# Mutating a helical minibinder against a bacterial RidA family protein

The starting design is a 91-residue minibinder that lays its long first helix across a bacterial RidA family protein, with further contacts from helix 2 and the loop after it.

Target sequence: MSDIKRWQGQAKGRNRAVEHEGIVYTVATAGAPDRAIQEQTRLALQAIDDNLADAGSDKTRLLSVQIFLEDMDQKSAMDEVWCDWVGEDWQGWPQRACVGAKLAPNTLVEIVVTAAKN

Starting binder: GLSPEEERERDERQQRSYKARVAVRAKIADVDRELSPLWIELNAARAQLATAGEGERADLQAQIAELQAQMAPYKAKNAPLDAERKGLYVQ

This is the structural model for those sequences.
């Protein structure tokens, strides 16, 4: 049987990361909802960096990313931060969707990630 | 591989590191509180620039440059905090 590994976060009822059979799953928001879209995106990506590292992965190992935005007019501002973070080597880029969705109050972005373990 | 005792000890170190990193991220978010109104102004100026005529472009570009200059010291405060956060990863 394959073990499921879990990394406990601060929220009740969900972990900050899960790993099974070499695939890491994590999700983040900024944790600081009073910030502009650029800062919320950056803070969410920092949390993802940390969760991937703890799970034995990193942002060069991304598989799939889903980004939820409260306001799709902010997509280009979010994408500026994303493109800087993911880097210029296309061989490291995930497949990605970005869609509009109602999020928790004052939360502008939520980022859902799967990645391969190292 | 690690023994069960060694795995438990590594998990405990990692959880302590995670909590410390959450505290560092909170400090980063406090610096970012000062940046957010500047980003809001910059986003508005960029949106105006996208539809601006030639007579408005130079003023909007100067406004963007001034906002970026005002942001630079706060971004510089975040760089050592980001390094501190990454230095807490458990090996």
């Amino acid at each position: 049987m394959s073990d499921i590994k879990r990394w406990q976060g601060q929220a009740k009822g969900r972990n900050r990361a899960v790993e099974h059979e070499g695939i890491v799953y994590t999700v983040a928001t900024a944790g600081a909802p009073d910030r502009a879209i650029q800062e919320q995106t950056r803070l969410a990506l920092q949390a993802i960096d940390d969760n991937l590292a703890d799970a034995g992965s990193d942002k060069t190992r991304l598989l799939s990313v889903q980004i939820f935005l409260e306001d799709m007019d902010q997509k280009s501002a979010m994408d500026e931060v994303w493109c800087d973070w993911v880097g210029e080597d296309w061989q490291g880029w995930p497949q990605r969707a970005c869609v509009g969705a109602k999020l928790a109050p004052n939360t502008l972005v939520e980022i859902v990630v799967t990645a391969a373990k190292n | 591989g690690l023994s069960p005792e060694e795995e438990r000890e590594r998990d405990e170190r990692q959880q302590r590191s995670y909590k410390a990193r959450v505290a560092v991220r909170a400090k980063i978010a406090d610096v970012d509180r000062e940046l957010s109104p500047l980003w809001i102004e910059l986003n508005a100026a960029r949106a105006q620039l996208a539809t601006a005529g030639e007579g408005e472009r130079a003023d909007l570009q100067a406004q963007i440059a001034e906002l970026q200059a005002q942001m630079a010291p706060y971004k510089a405060k975040n760089a050592p905090l980001d390094a501190e956060r990454k230095g807490l990863y458990v090996q």

Binder R21, R25, R85 and Y89 converge on target D50, with R21 also pairing with target D54. On one side of this cluster, binder Q14 and Y18 meet target W7, G9 and R16. On the other, binder D32, S36 and W39 follow the target from R35 to R42. All structures and binding changes here come from a prediction model's assessment of each variant, not from experiment. Each variant is compared with the reference, meaning the best design so far.

## W39Y/R46N

The calculation is indifferent to this pair. Binder Y39 covers target A36, Q38 and E39 as the tryptophan does, but without the hydrogen bond to E39, and N46 gives up the salt bridge to target E80. Neither polar contact looks essential, although new packing between binder V22 and target Q10 may compensate. The starting design remains the reference.

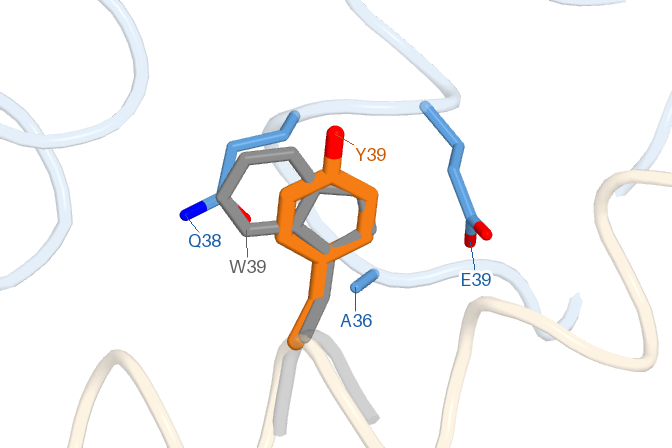
W39Y beside target A36, Q38 and E39, with the old side chain gray, the new one orange and target residues blue. These views use one predicted model apiece and draw its polar contacts as dashes; the discussion ignores those that don't recur across predictions.

## Y18F/E34D

This variant is favored and becomes the reference. Without its hydroxyl, the binder's ring at 18 still rests on target G9 and R16 and adds Q10. Binder V22 also reaches Q10, while R25 gains hydrogen bonds to the backbone of target A30 and L43. Binder position 34 has no lasting contact in either form, so Y18F is the likelier contributor, though it is not tested alone.

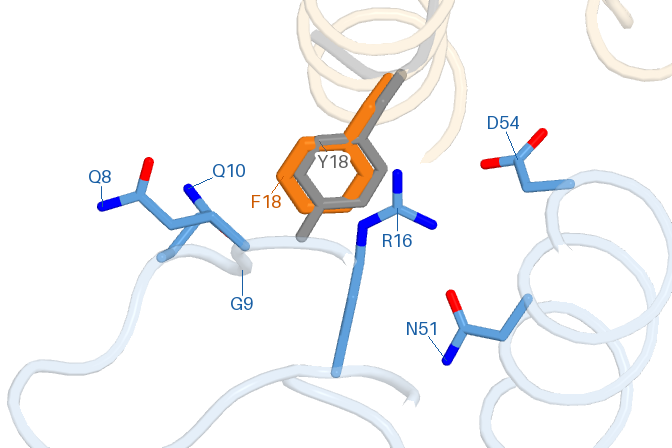
Y18F with target Q8, G9, Q10, R16, N51 and D54.

## R33Q

The prediction hardly moves, and R33 stays. Glutamine lies against target R35 just as arginine does, so this contact does not seem to depend on charge.

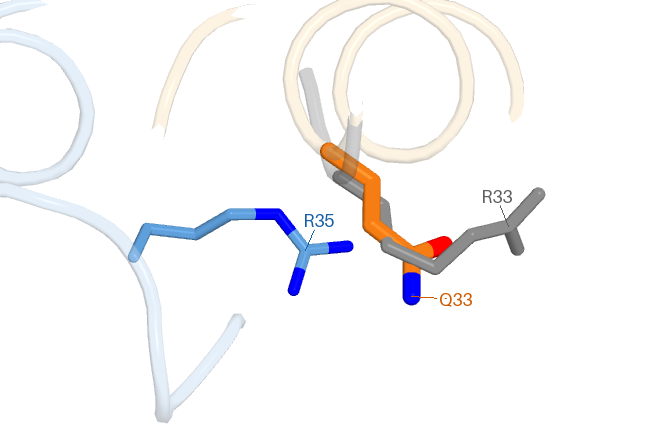
R33Q next to target R35.

## R25E

The calculation strongly disfavors this charge reversal. Binder R25 donates hydrogen bonds to the backbone of target A30 and L43. Glutamate cannot do that, and it puts a negative charge near target D50. Repulsion and lost bonds probably both contribute, and binder D82 also loses its hydrogen bond to target Q46.

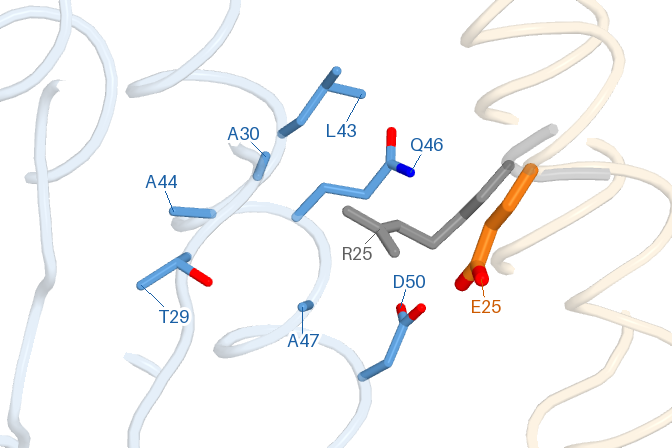
R25E among target A30, L43, Q46, A47 and D50.

## W39K

Lysine here is disfavored. The binder's ring no longer covers target A36, Q38 and E39, and the new positive charge lands near target R42. Far along the helix, binder Q14 loses hold of target D54. Given the tolerance for tyrosine earlier, this patch appears to suit a broad aromatic face.

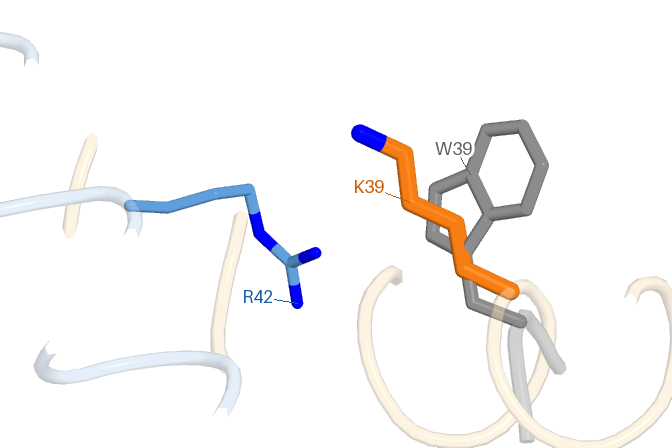
W39K near target R42, with the old binder laid onto the new pose.

## R25Q/D32Y

These two come out level with the reference and are not kept. Binder Q25 retains the backbone hydrogen bond to target L43 but not the one to A30. Y32 trades a salt bridge with target R42 for packing across R35, E39 and L43. Each mutation could be harmless, or one could be offsetting the other.

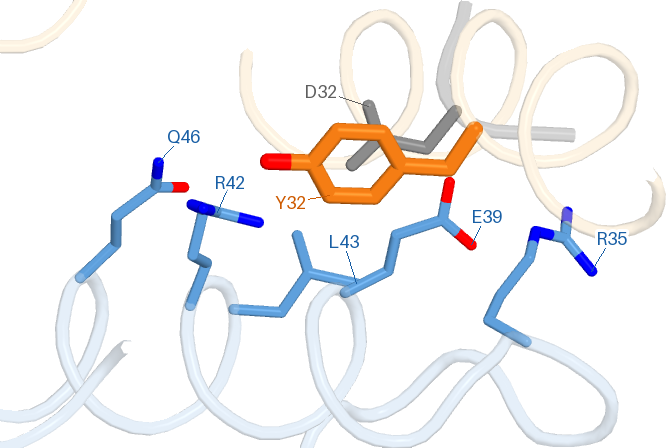
D32Y with target R35, E39, R42, L43 and Q46.

## Q15E/Y89F

The pair is disfavored. Binder F89 sits against target D49, D50 and A53 but lacks the hydroxyl that bonds to D50, while E15 loses a glancing contact with target Q8 and R16. Binder F18 and V22 also lose their packing on the target's G9–Q10 loop. The missing hydroxyl is a plausible cause, but Q15E may share the blame.

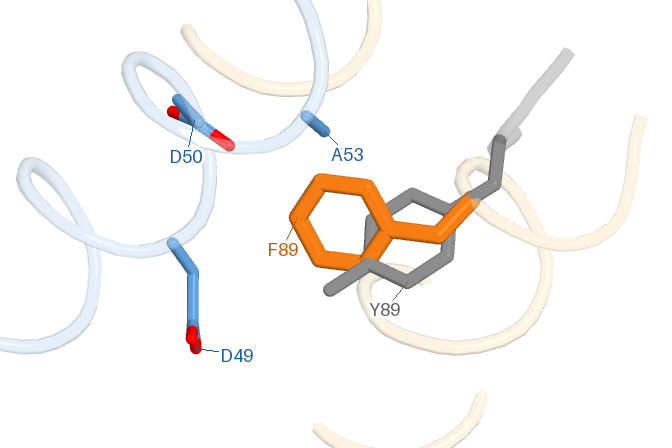
Y89F by target D49, D50 and A53, with the old binder laid onto the new pose.

## I28E

The calculation has no real preference, so I28 stays. The isoleucine only grazes target R42, L43 and Q46, whereas glutamate hydrogen-bonds to Q46. An added bond need not improve an interface, since polar groups give up water to form it.

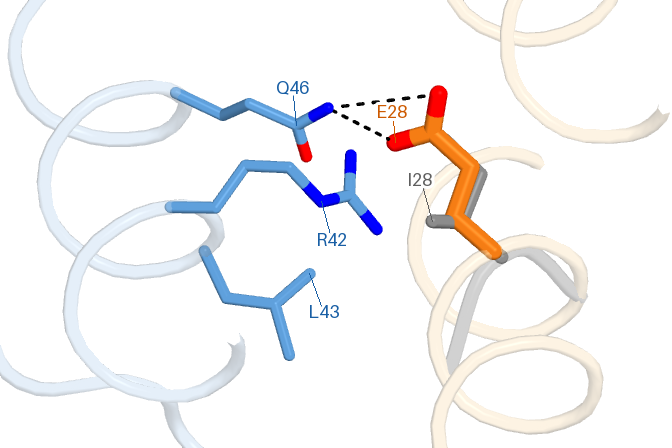
I28E beside target R42, L43 and Q46.

## R33K/D82H

This combination is disfavored. Binder K33 preserves the packing on target R35, but H82 loses the hydrogen bond to target Q46. The links from binder R25 to target A30 and from binder D32 to target R42 also go. Suspicion falls on histidine, although the same Q46 bond disappears in R25Q/D32Y without a net penalty.

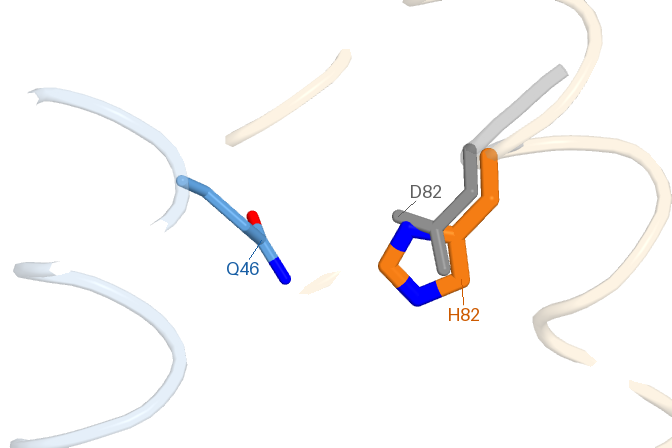
D82H next to target Q46.

## R85A/Y89L

The calculation disfavors these substitutions. Alanine removes binder R85's salt bridge to target D50 and its packing on Q46. Leucine keeps contact with target A53 but loses D50. Binder R25 now pairs with D50 and abandons its backbone bonds, which suggests that the residues around this acid work as a network.

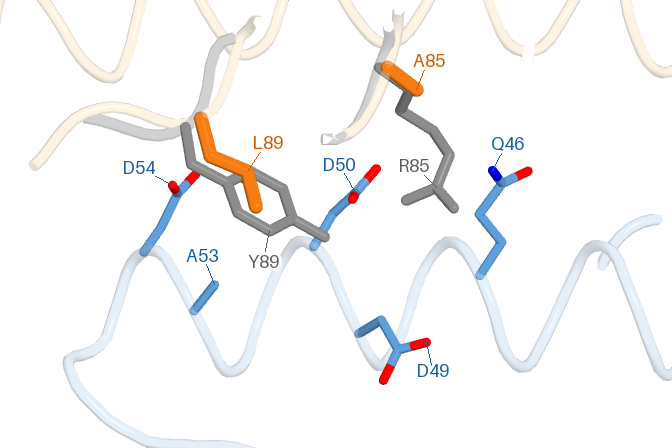
R85A and Y89L with target Q46, D49, D50, A53 and D54.

## R10F/L35I

The calculation favors this variant, and both mutations carry forward. Binder I35 settles against target E39, which leucine only brushes, perhaps because branching nearer the backbone fits better. F10 has no persistent contact, where arginine just reaches target D54. Binder R25 adds a hydrogen bond to target Q46, and binder S36 adds packing on target A36. The credit cannot be divided between the two mutations.

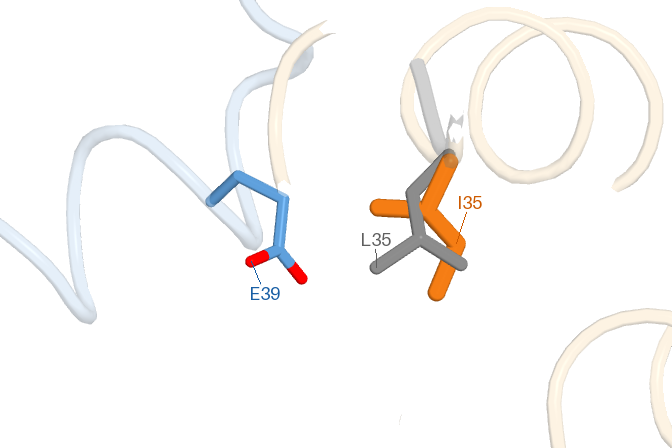
L35I beside target E39.

## D32G

Glycine is favored, giving a new reference. Binder D32 forms a salt bridge with target R42 but also presses against the like-charged E39, whereas glycine makes only faint contact. Relief from that crowding and repulsion may outweigh both the lost bridge and glycine's usual cost in a helix.

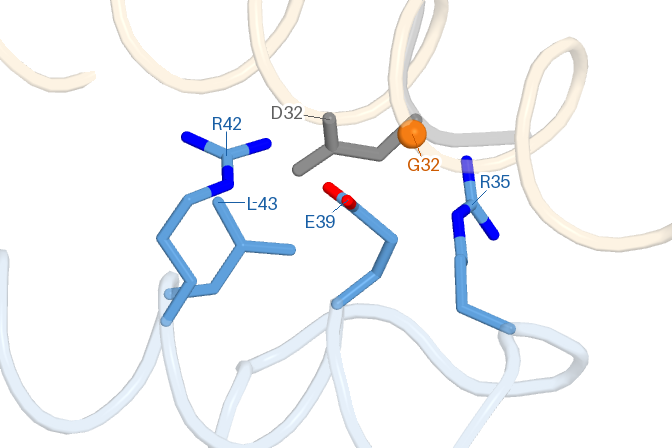
D32G with target R35, E39, R42 and L43.

## G32D/D34E

Restoring these two starting residues is disfavored. Binder D32 regains its bridge to target R42 and its closeness to E39, and binder S36 loses its packing on target A36. Position 34 still makes no stable contact. The result agrees with aspartate being a liability at 32.

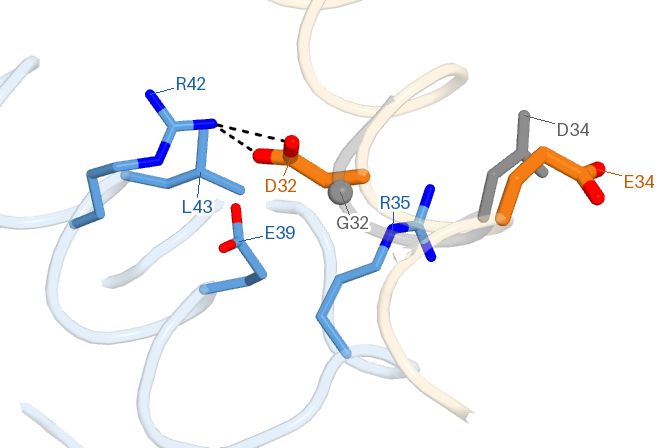
G32D and D34E with target R35, E39, R42 and L43.

## D11N

This one is a draw, and D11 is retained. Asparagine drops the salt bridge to target K5, so that pair at the edge of the interface seems to contribute little.

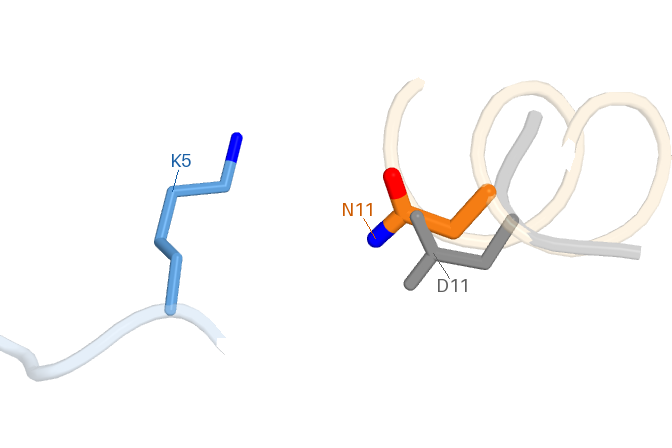
D11N near target K5.

## R33S

Serine is neither favored nor disfavored, and the reference stands. It gives up most of the packing on target R35 but also removes a positive charge from beside it. The two effects may cancel, or both may be small.

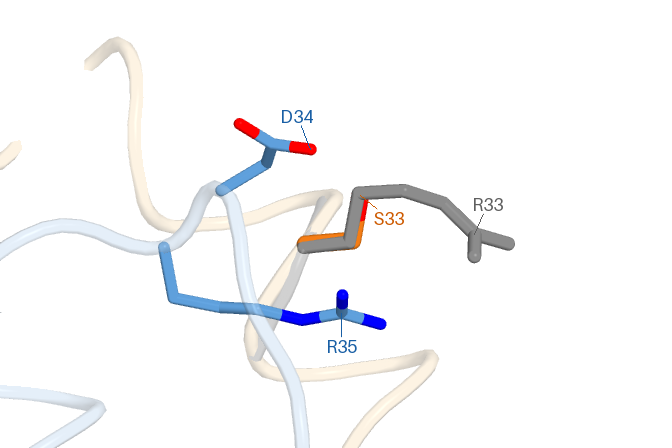
R33S beside target D34 and R35.

## R21N/G32N

This variant is heavily disfavored. The model cannot place the binder reliably, so there are no new contacts to interpret. R21N removes the charge that pairs with target D50 and D54, and G32N returns a side chain to the area near target E39. Losing the bridges is a plausible main cause, but neither mutation is tested separately.

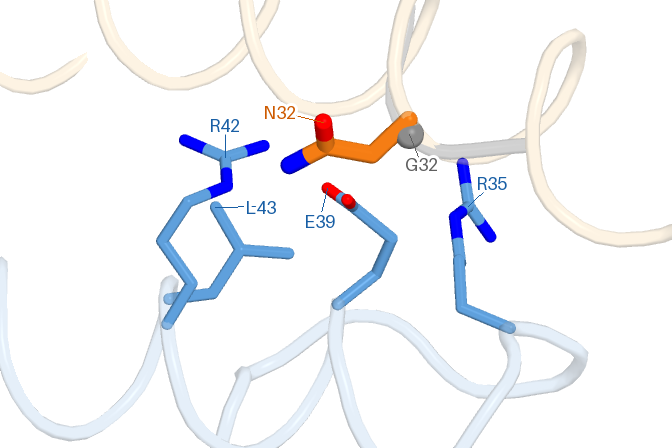
G32N with target R35, E39, R42 and L43, with the variant laid onto the earlier design's pose.

## I28Q

The outcome is essentially unchanged, and the mutation is dropped. Like glutamate before it, binder Q28 turns a light touch into a hydrogen bond with target Q46. Even with a new salt bridge from binder E7 to target K5, no benefit is predicted.

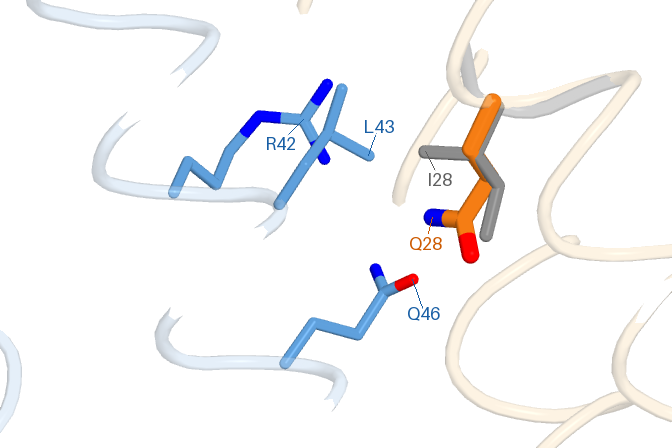
I28Q beside target R42, L43 and Q46.

## N78D

The calculation rates this about even, leaving N78 in place. Aspartate forms a salt bridge with target R42, which asparagine hardly reaches. It also sits near target E39, and binder D82 loses its bond to target Q46, so gains and losses may balance.

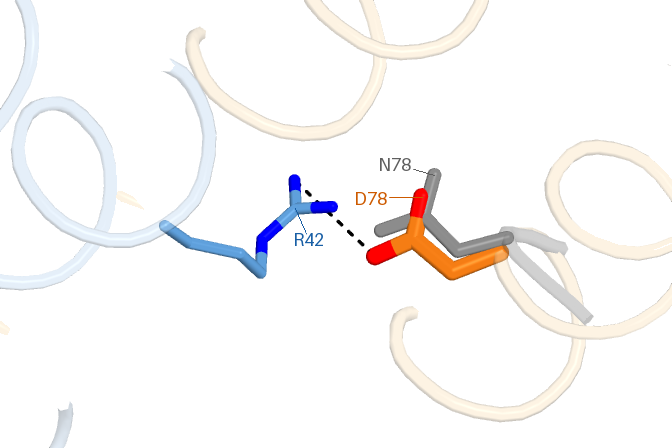
N78D next to target R42.

## D11E/I28L

No preference emerges, and the reference holds. Binder E11 loses the bridge to target K5 despite keeping the charge. L28 gains a hydrogen bond to target R42 through its backbone, while binder R25 loses its bond to target Q46. Positions 11 and 28 again look permissive.

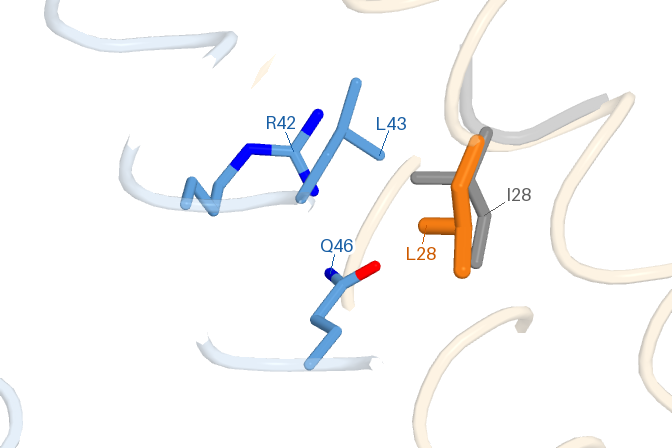
I28L with target R42, L43 and Q46.

## R10F/Y18F/D32G/E34D/L35I together

The best design is the reference established by D32G. It carries these five mutations, has a confidently predicted interface and is strongly favored over the start.

Final binder: GLSPEEEREFDERQQRSFKARVAVRAKIADVGRDISPLWIELNAARAQLATAGEGERADLQAQIAELQAQMAPYKAKNAPLDAERKGLYVQ

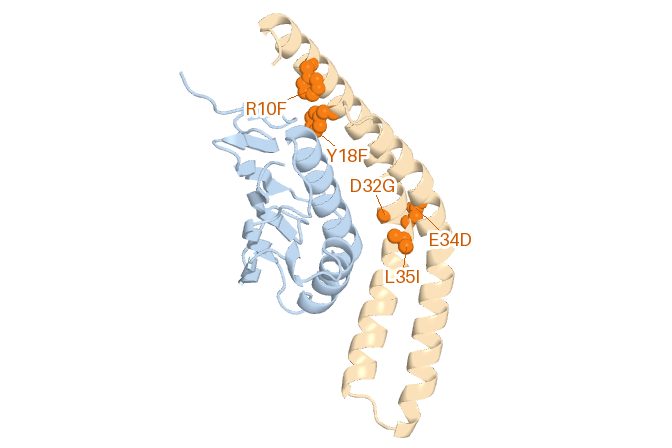
The whole final complex, with the target pale blue, the binder pale orange and side chains that differ from the start as orange spheres.

## What this target wants from a binder

The predictions favor positive charges and hydrogen-bond donors around target Q46, D50 and D54. Binder R21, R85 and Y89 engage the acids, while R25 bonds to target Q46 and the backbone of A30 and L43. An acid at 25 is the clearest thing to avoid. Variants replacing R21, R85 or Y89 are also disfavored, although each carries two mutations.

On either side, the calculation prefers nonpolar packing: an aromatic ring at binder 39 over target A36, Q38 and E39, where lysine does poorly, and probably F18 on the target's G9–Q10 loop and I35 against target E39. At binder 32, glycine is favored over aspartate.

Binder positions 11, 28 and 33 tolerate several side chains, and extra polar contacts from 28 or 78 bring no predicted gain in binding. Before adding a salt bridge to target R42, check how close it puts the acid to target E39.